Shaping a nanobody against a DUF2249 protein

The target is a DUF2249 domain-containing protein from Betaproteobacteria: MTGAGAPGARTWNADDGLHVDVRGLQAPQPLVLILQMVHEVGPHGVLIVHHDRDPLLLYPELVQIGWWAERIPGEPGEVRLRLAAAP

The starting binder is a nanobody: QVQLQESGGGSVQAGGSLKLSCAASGRTSSIISMGWFRQAPGQDREFVATIFLAGTTYYADSVKGRFTISRDNAKNTGYLQMNSLKPEDTAVYYCAASTPLGRPSSNPFYYWGQGTQVTVSS

This is the structural model for those sequences.
């Protein structure tokens, strides 16, 4: 299987953007995958991240590449973020 | 498109230190993160450390406080300083890199070096 011995992140397209679910993945996989997908969707894309916890280390990396994250409503126990290029 | 070459492996006594280097060449400006993994005989490959462009680092619990990852972007080289080495650190150490792939992917580290042997004697 892909990644460090665990199944890779599940992804899907929806009306609000491309979704990636990194819950259950061990560090550093969530951060690496999120940043990889930010580059994949491009400067006009939107990425919806489903995470186990607030990924504090993600935010400086996003700032470096001109992107922004907004916490949006998710399921109980989920941190859901909407990522897009900063205005 | 990215080639990675490790160096600095060798044999040391327990308690000793080694510094590994990973020289990157090719499309190095596309590297999102550089990391180190290790594999002991009969074991699965294990994450050791990674460093990102803004300087964010992650370490496996087994090496925290003993190992330090760094990078020199001008030289396109990553480093792993390994202190207070233990026999259980004996393994082949691999440098790895993550880049955009042009499509969504579940495997974040696509480029790998050949590995360098680290042996720690008691």
């Amino acid at each position: 299987m892909t990644g460090a011995g665990a199944p890779g992140a599940r992804t899907w397209n929806a009306d609000d953007g491309l979704h990636v679910d990194v819950r259950g993945l061990q560090a550093p996989q969530p951060l690496v995958l999120i940043l990889q997908m930010v580059h994949e969707v491009g400067p006009h894309g939107v990425l919806i991240v489903h995470h186990d916890r607030d990924p504090l280390l993600l935010y400086p990396e996003l700032v470096q590449i001109g992107w922004w994250a907004e916490r949006i409503p998710g399921e109980p126990g989920e941190v859901r973020l909407r990522l897009a290029a900063a205005p | 498109q990215v080639q990675l070459q490790e160096s600095g492996g060798g044999s040391v006594q327990a308690g000793g230190s080694l510094k590994l280097s990973c020289a990157a060449s090719g499309r190095t400006s596309s590297i999102i993160s550089m990391g180190w993994f290790r594999q002991a005989p009969g074991q699965d490959r294990e994450f050791v450390a990674t460093i990102f462009l803004a300087g964010t680092t992650y370490y496996a619990d087994s090496v925290k406080g003993r190992f330090t990852i760094s990078r020199d972007n001008a030289k396109n080289t990553g480093y792993l300083q390994m202190n207070s080495l233990k026999p259980e650190d004996t393994a082949v150490y691999y440098c790895a890199a993550s880049t955009p792939l042009g499509r969504p992917s579940s495997n974040p580290f696509y480029y790998w070096g050949q590995g360098t042997q680290v042996t720690v004697s008691s």

The site is a largely helical surface. The target's Pro28, Leu31, Val32, Leu35 and Leu57 form a hydrophobic patch, bordered by Gln36, His39, Glu40, Glu61 and Gln64. The binder's CDR2 lies against the patch and Glu61, while CDR3 runs past Val32 toward Glu40. Numbering is sequential along each chain, not an antibody scheme. All structures and effects here are computed predictions, and no binding has been measured.

1. With serine in place of Thr56 in CDR2 and proline in place of Ser106 in CDR3, the binder is predicted to bind better. Ser56 keeps threonine's hydrogen bonds to the target's Glu61 and trades packing on Leu57 for a hydrogen bond to its backbone. Pro106 gains a backbone hydrogen bond to the target's Gln29. Either mutation could be responsible, and both are carried forward.

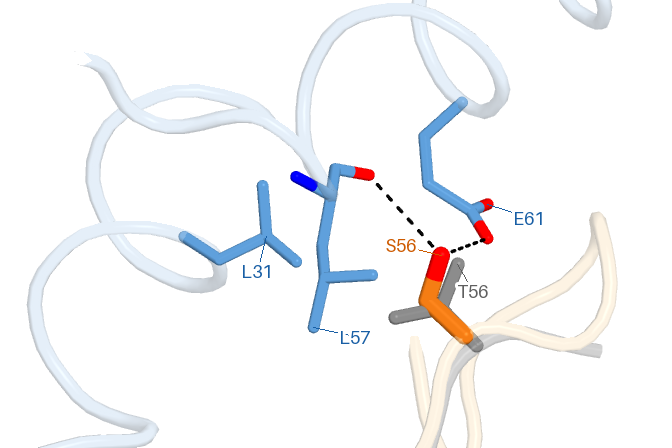
Serine in place of Thr56, with the old side chain gray, the new one orange and the target's Leu31, Leu57 and Glu61 blue. These views use one predicted model apiece and draw its polar contacts as dashes; the description keeps to bonds found in a majority of the models.

2. Alanine in place of Thr99 and valine in place of Pro108, both in CDR3, leave predicted affinity about the same. Ala99 still bonds to the target's Gln36 through its backbone. Val108 covers the target's Gln29, Val32 and Leu33 as proline does, but loses a backbone bond to Gln36. New CDR3 bonds to Glu40 may compensate. Neither mutation is kept.

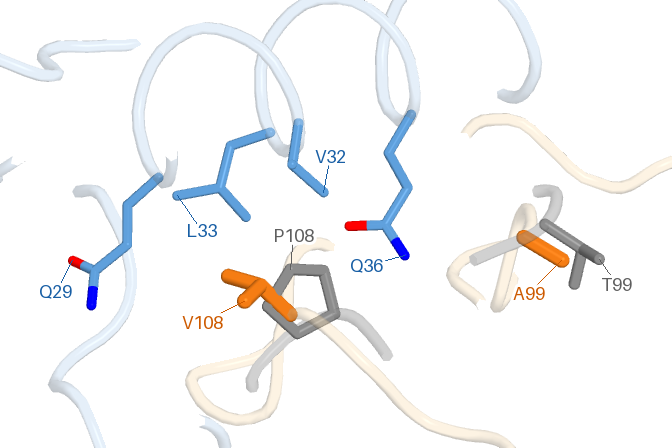
Valine in place of Pro108 and alanine in place of Thr99, by the target's Gln29, Val32, Leu33 and Gln36.

3. Isoleucine in place of Leu53 and aspartate in place of Ser56 give a much lower predicted affinity. No reliable complex emerges. Both original residues hydrogen-bond to the target's Glu61, so repulsion from a second carboxylate is a plausible cause, though this pair cannot establish it.

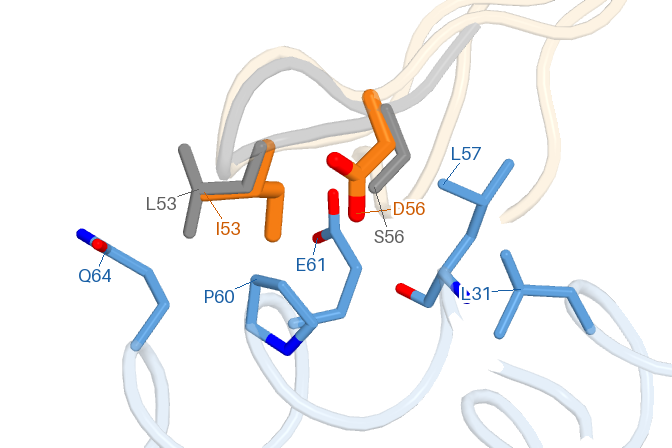
Aspartate in place of Ser56 and isoleucine in place of Leu53, near the target's Leu57, Glu61 and Gln64.

4. With arginine in place of both Leu53 and Gly102, predicted affinity hardly moves. Arg53 repeats leucine's backbone bond to the target's Glu61 and its packing on Gln64, while Arg102 only grazes Glu40. Neither forms a salt bridge despite the nearby acids, and neither is retained.

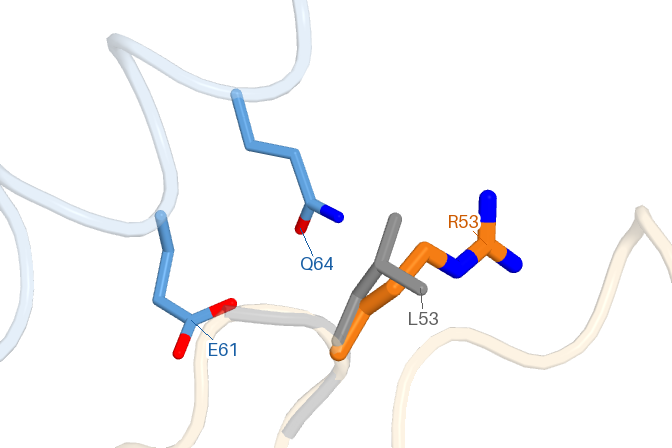
Arginine in place of Leu53, beside the target's Glu61 and Gln64.

5. The mutant with histidine in place of Tyr58 and lysine in place of Ser98 is predicted to bind far worse. Its placement becomes uncertain. Tyr58 rests on the target's Ala27, Pro28, Leu31 and Leu57, while Ser98 just brushes Val32 and Gln36. A long, charged lysine may fit poorly there, but the two effects cannot be separated.

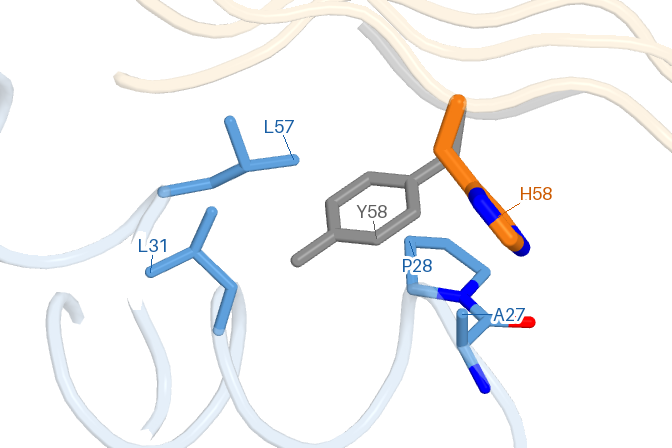
Histidine in place of Tyr58, laid onto the earlier design's pose near the target's Ala27, Pro28, Leu31 and Leu57.

6. Phenylalanine in place of Ser56, alone, sharply lowers predicted affinity. The binder has no dependable pose. The ring removes a hydroxyl from the hydrogen-bond network with the target's Leu57 and Glu61, and probably crowds a space suited to serine or threonine.

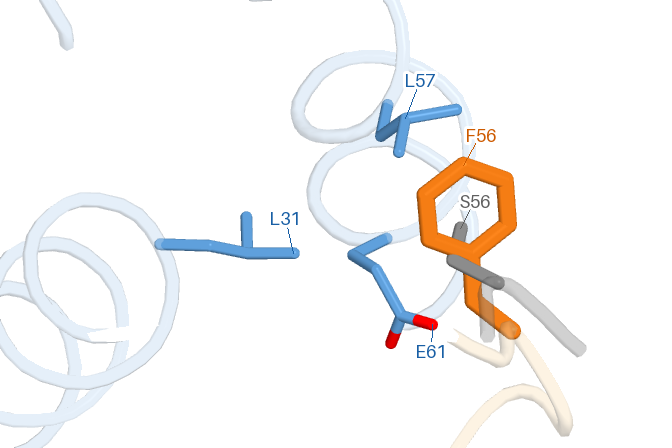
Phenylalanine in place of Ser56, among the target's Leu31, Leu57 and Glu61.

7. With glutamate in place of Tyr58, predicted affinity is higher. Glu58 still touches the target's Ala27 and Leu57 but leaves Pro28 and Leu31. The binder's Phe47, Ser56 and Phe109 gain packing on Ala27, Leu57 and Pro28 respectively, while Phe52 leaves Pro28. No salt bridge explains the gain; removing the ring may let the neighbors settle better. This becomes the best design so far.

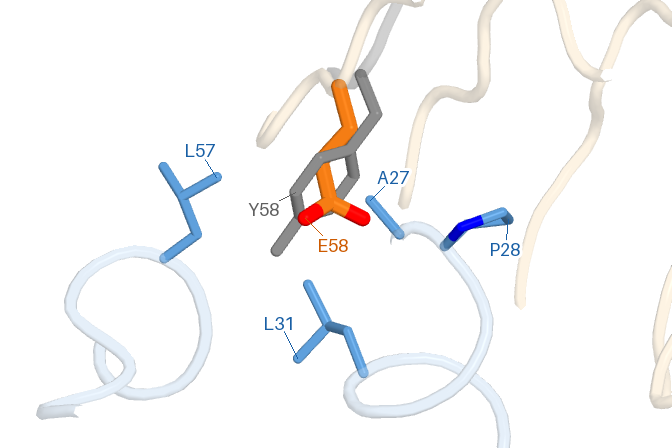
Glutamate in place of Tyr58, near the target's Ala27, Pro28, Leu31 and Leu57.

8. Proline in place of Phe52 with leucine in place of Ser56 is predicted to bind much worse. No convincing arrangement remains. Phe52 spans the target's Leu31, Val32, Leu35 and Glu61, a reach proline lacks, and leucine cannot supply serine's side-chain hydrogen bonds. Either loss might suffice.

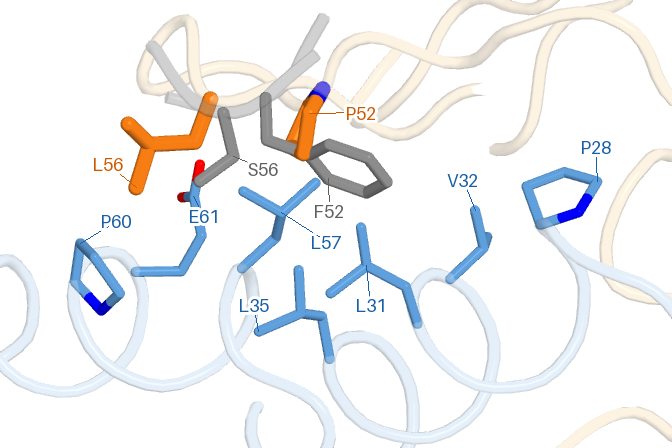
Proline in place of Phe52 and leucine in place of Ser56, facing the target's Leu31, Val32, Leu35, Leu57 and Glu61.

9. Serine in place of Ala54 and serine in place of Pro104 leave predicted affinity essentially unchanged. Ser54 adds a hydrogen bond to the target's Glu61, and the binder's Arg103 forms a salt bridge with Glu40. However, Ser104 loses proline's contact with the target's Met37, and CDR2 loses contacts with Leu57 and Pro60. These shifts appear to cancel, and the pair is dropped.

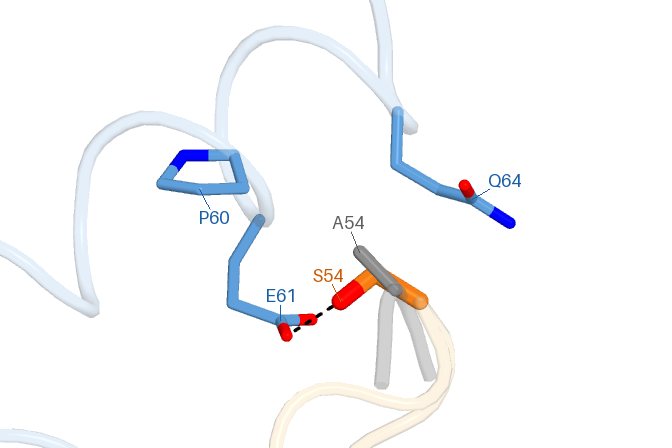
Serine in place of Ala54, by the target's Pro60, Glu61 and Gln64.

10. Predicted affinity is far lower with methionine in place of Ile32 in CDR1 and arginine in place of Ala54. The complex is no longer well defined. Ile32 sits against the target's Leu35, Gln36 and His39, and Ala54 against Pro60, Glu61 and Gln64. Either longer side chain could disturb that fit.

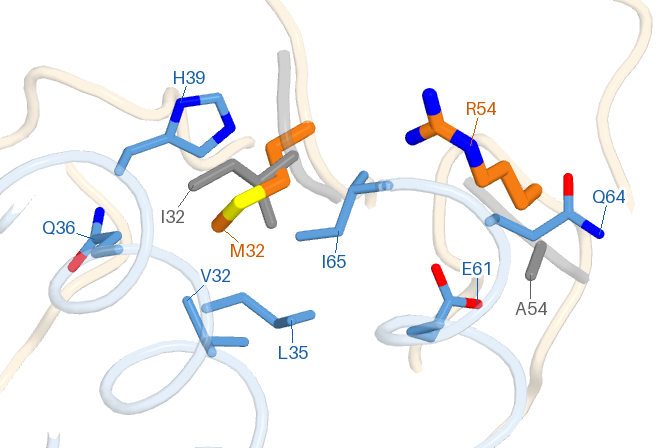
Methionine in place of Ile32 and arginine in place of Ala54, near the target's Leu35, Gln36, His39, Glu61 and Gln64.

11. Valine in place of Ala54 is also predicted to bind far worse. Again there is no trustworthy pose, this time from a single mutation. Since alanine and serine are accommodated, a branched side chain probably takes too much room where the binder's backbone approaches the target's Glu61.

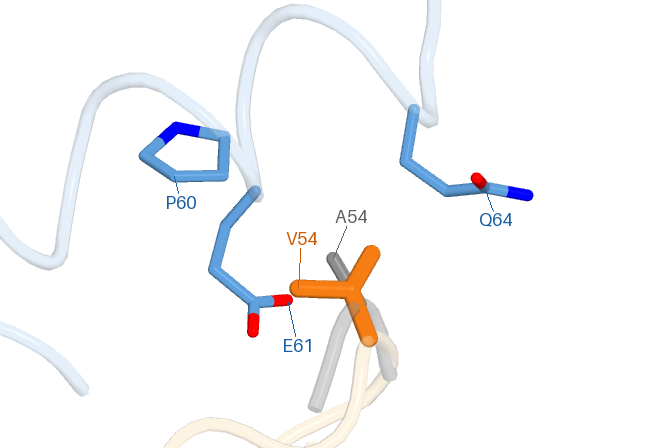
Valine in place of Ala54, against the target's Pro60, Glu61 and Gln64.

12. Leucine in place of Pro108 and tyrosine in place of Phe109 raise predicted affinity. Leu108 keeps the target's Gln29, Val32 and Leu33 covered and also reaches Ala6. Tyr109 gives up packing on Pro28 and Val32 but makes a backbone bond to Gln36, which positions 99 and 108 lose. The binder's Pro104 now meets Leu18 and Glu40. The gain may reflect a reseated CDR3, and both mutations join the best design so far.

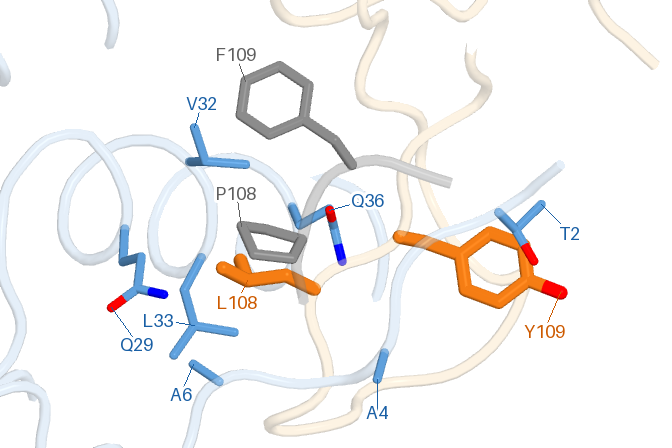
Leucine in place of Pro108 and tyrosine in place of Phe109, near the target's Ala6, Gln29, Val32, Leu33 and Gln36.

13. Isoleucine in place of Leu53 and phenylalanine in place of Tyr111 make no real difference to predicted affinity. Ile53 preserves the contacts with the target's Glu61 and Gln64, and Phe111 still rests on Thr2. Neither is kept, but this tolerance of Ile53 points toward Asp56 as the problem in mutant 3.

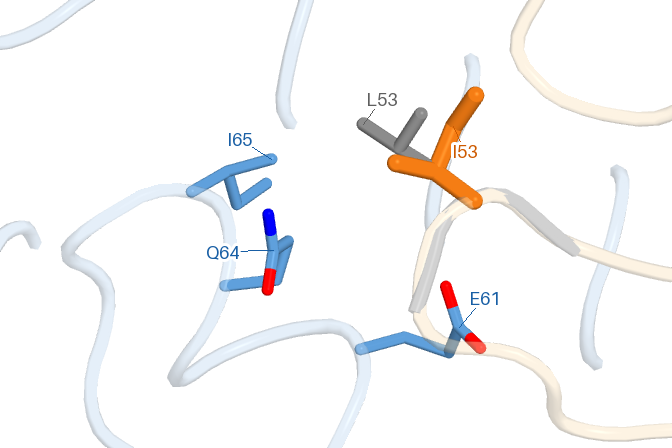
Isoleucine in place of Leu53, beside the target's Glu61, Gln64 and Ile65.

14. With leucine in place of Phe52 and isoleucine in place of Ser98, the binder is predicted to bind much worse. Leu52 holds the target's Leu31, Leu35 and Glu61 but misses Val32, which Ile98 now contacts. CDR2 also loses packing on Leu57 and Gln64. The smaller Leu52 may underfill the patch, or Ile98 may push the binder out of position.

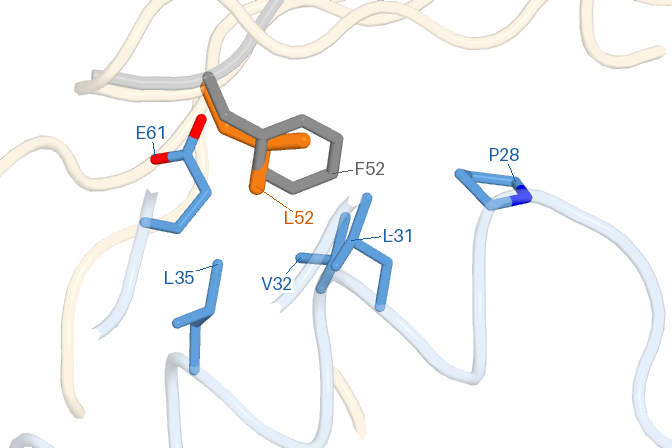
Leucine in place of Phe52, over the target's Leu31, Val32, Leu35 and Glu61.

15. Tyrosine in place of Leu108 lowers predicted affinity. Tyr108 gains a hydrogen bond to the target's Gln29 and touches Gly5, but loses Leu33 and Ala6. Proline, valine and leucine all reach Leu33, suggesting that this nonpolar contact is worth more than the added bond.

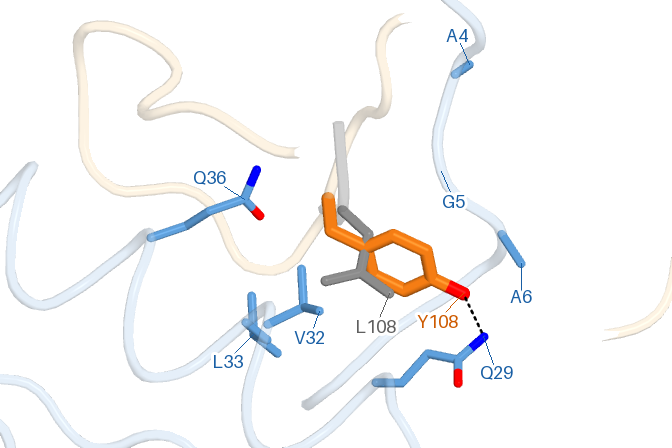
Tyrosine in place of Leu108, near the target's Gly5, Ala6, Gln29, Val32 and Leu33.

16. The mutant with arginine in place of both Leu53 and Leu101 is predicted to bind better. Each keeps leucine's backbone bond, Arg53 to the target's Glu61 and Arg101 to Glu40, while Arg53 loses packing on Gln64. No salt bridge appears, so the contacts do not explain the gain. Longer-range attraction to these acids is possible, although Arg53 brings no net benefit alongside Arg102 in mutant 4. Both mutations are kept.

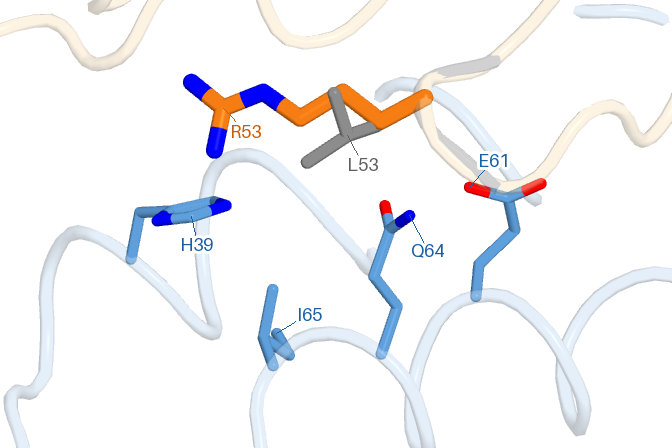
Arginine in place of Leu53, near the target's His39, Glu61 and Gln64.

Mutant 16 is the best design overall, with a confidently modelled interface and far higher predicted affinity than the start. It carries Arg53, Ser56, Glu58, Arg101, Pro106, Leu108 and Tyr109: QVQLQESGGGSVQAGGSLKLSCAASGRTSSIISMGWFRQAPGQDREFVATIFRAGSTEYADSVKGRFTISRDNAKNTGYLQMNSLKPEDTAVYYCAASTPRGRPSPNLYYYWGQGTQVTVSS

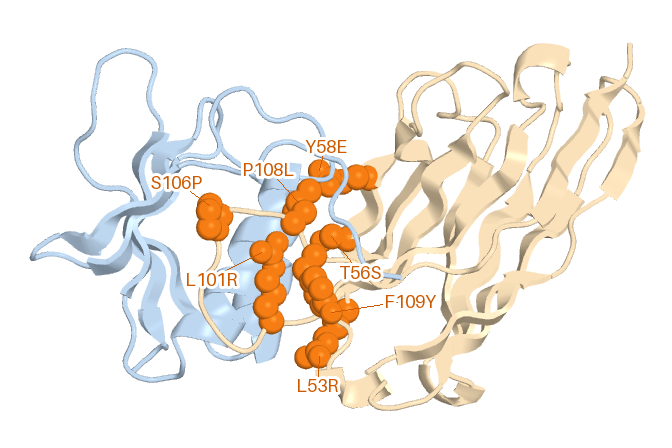
The whole final complex, with the target pale blue, the binder pale orange and side chains that differ from the start as orange spheres.

Against this target, the predictions favor hydrophobic packing flanked by hydrogen bonds. The binder's Phe52 covers the target's Leu31, Val32 and Leu35, supported by Ile32 against Leu35 and Phe47 against Pro28. Binder position 108 suits an aliphatic side chain that reaches Val32 and Leu33. The backbone of binder residues 53 to 56 grips the target's Glu61, with a small residue favored at 54 and a small hydroxyl-bearing one at 56. The backbone of residues 101 to 103 similarly holds Glu40. Glutamate is preferred to tyrosine at binder position 58, and arginines at 53 and 101 help as a pair.

The predictions argue against branching or bulk at binder position 54, large or acidic residues at 56, and tyrosine at 108. Shrinking Phe52 or enlarging Ser98 also looks risky, though those changes are tested only alongside others.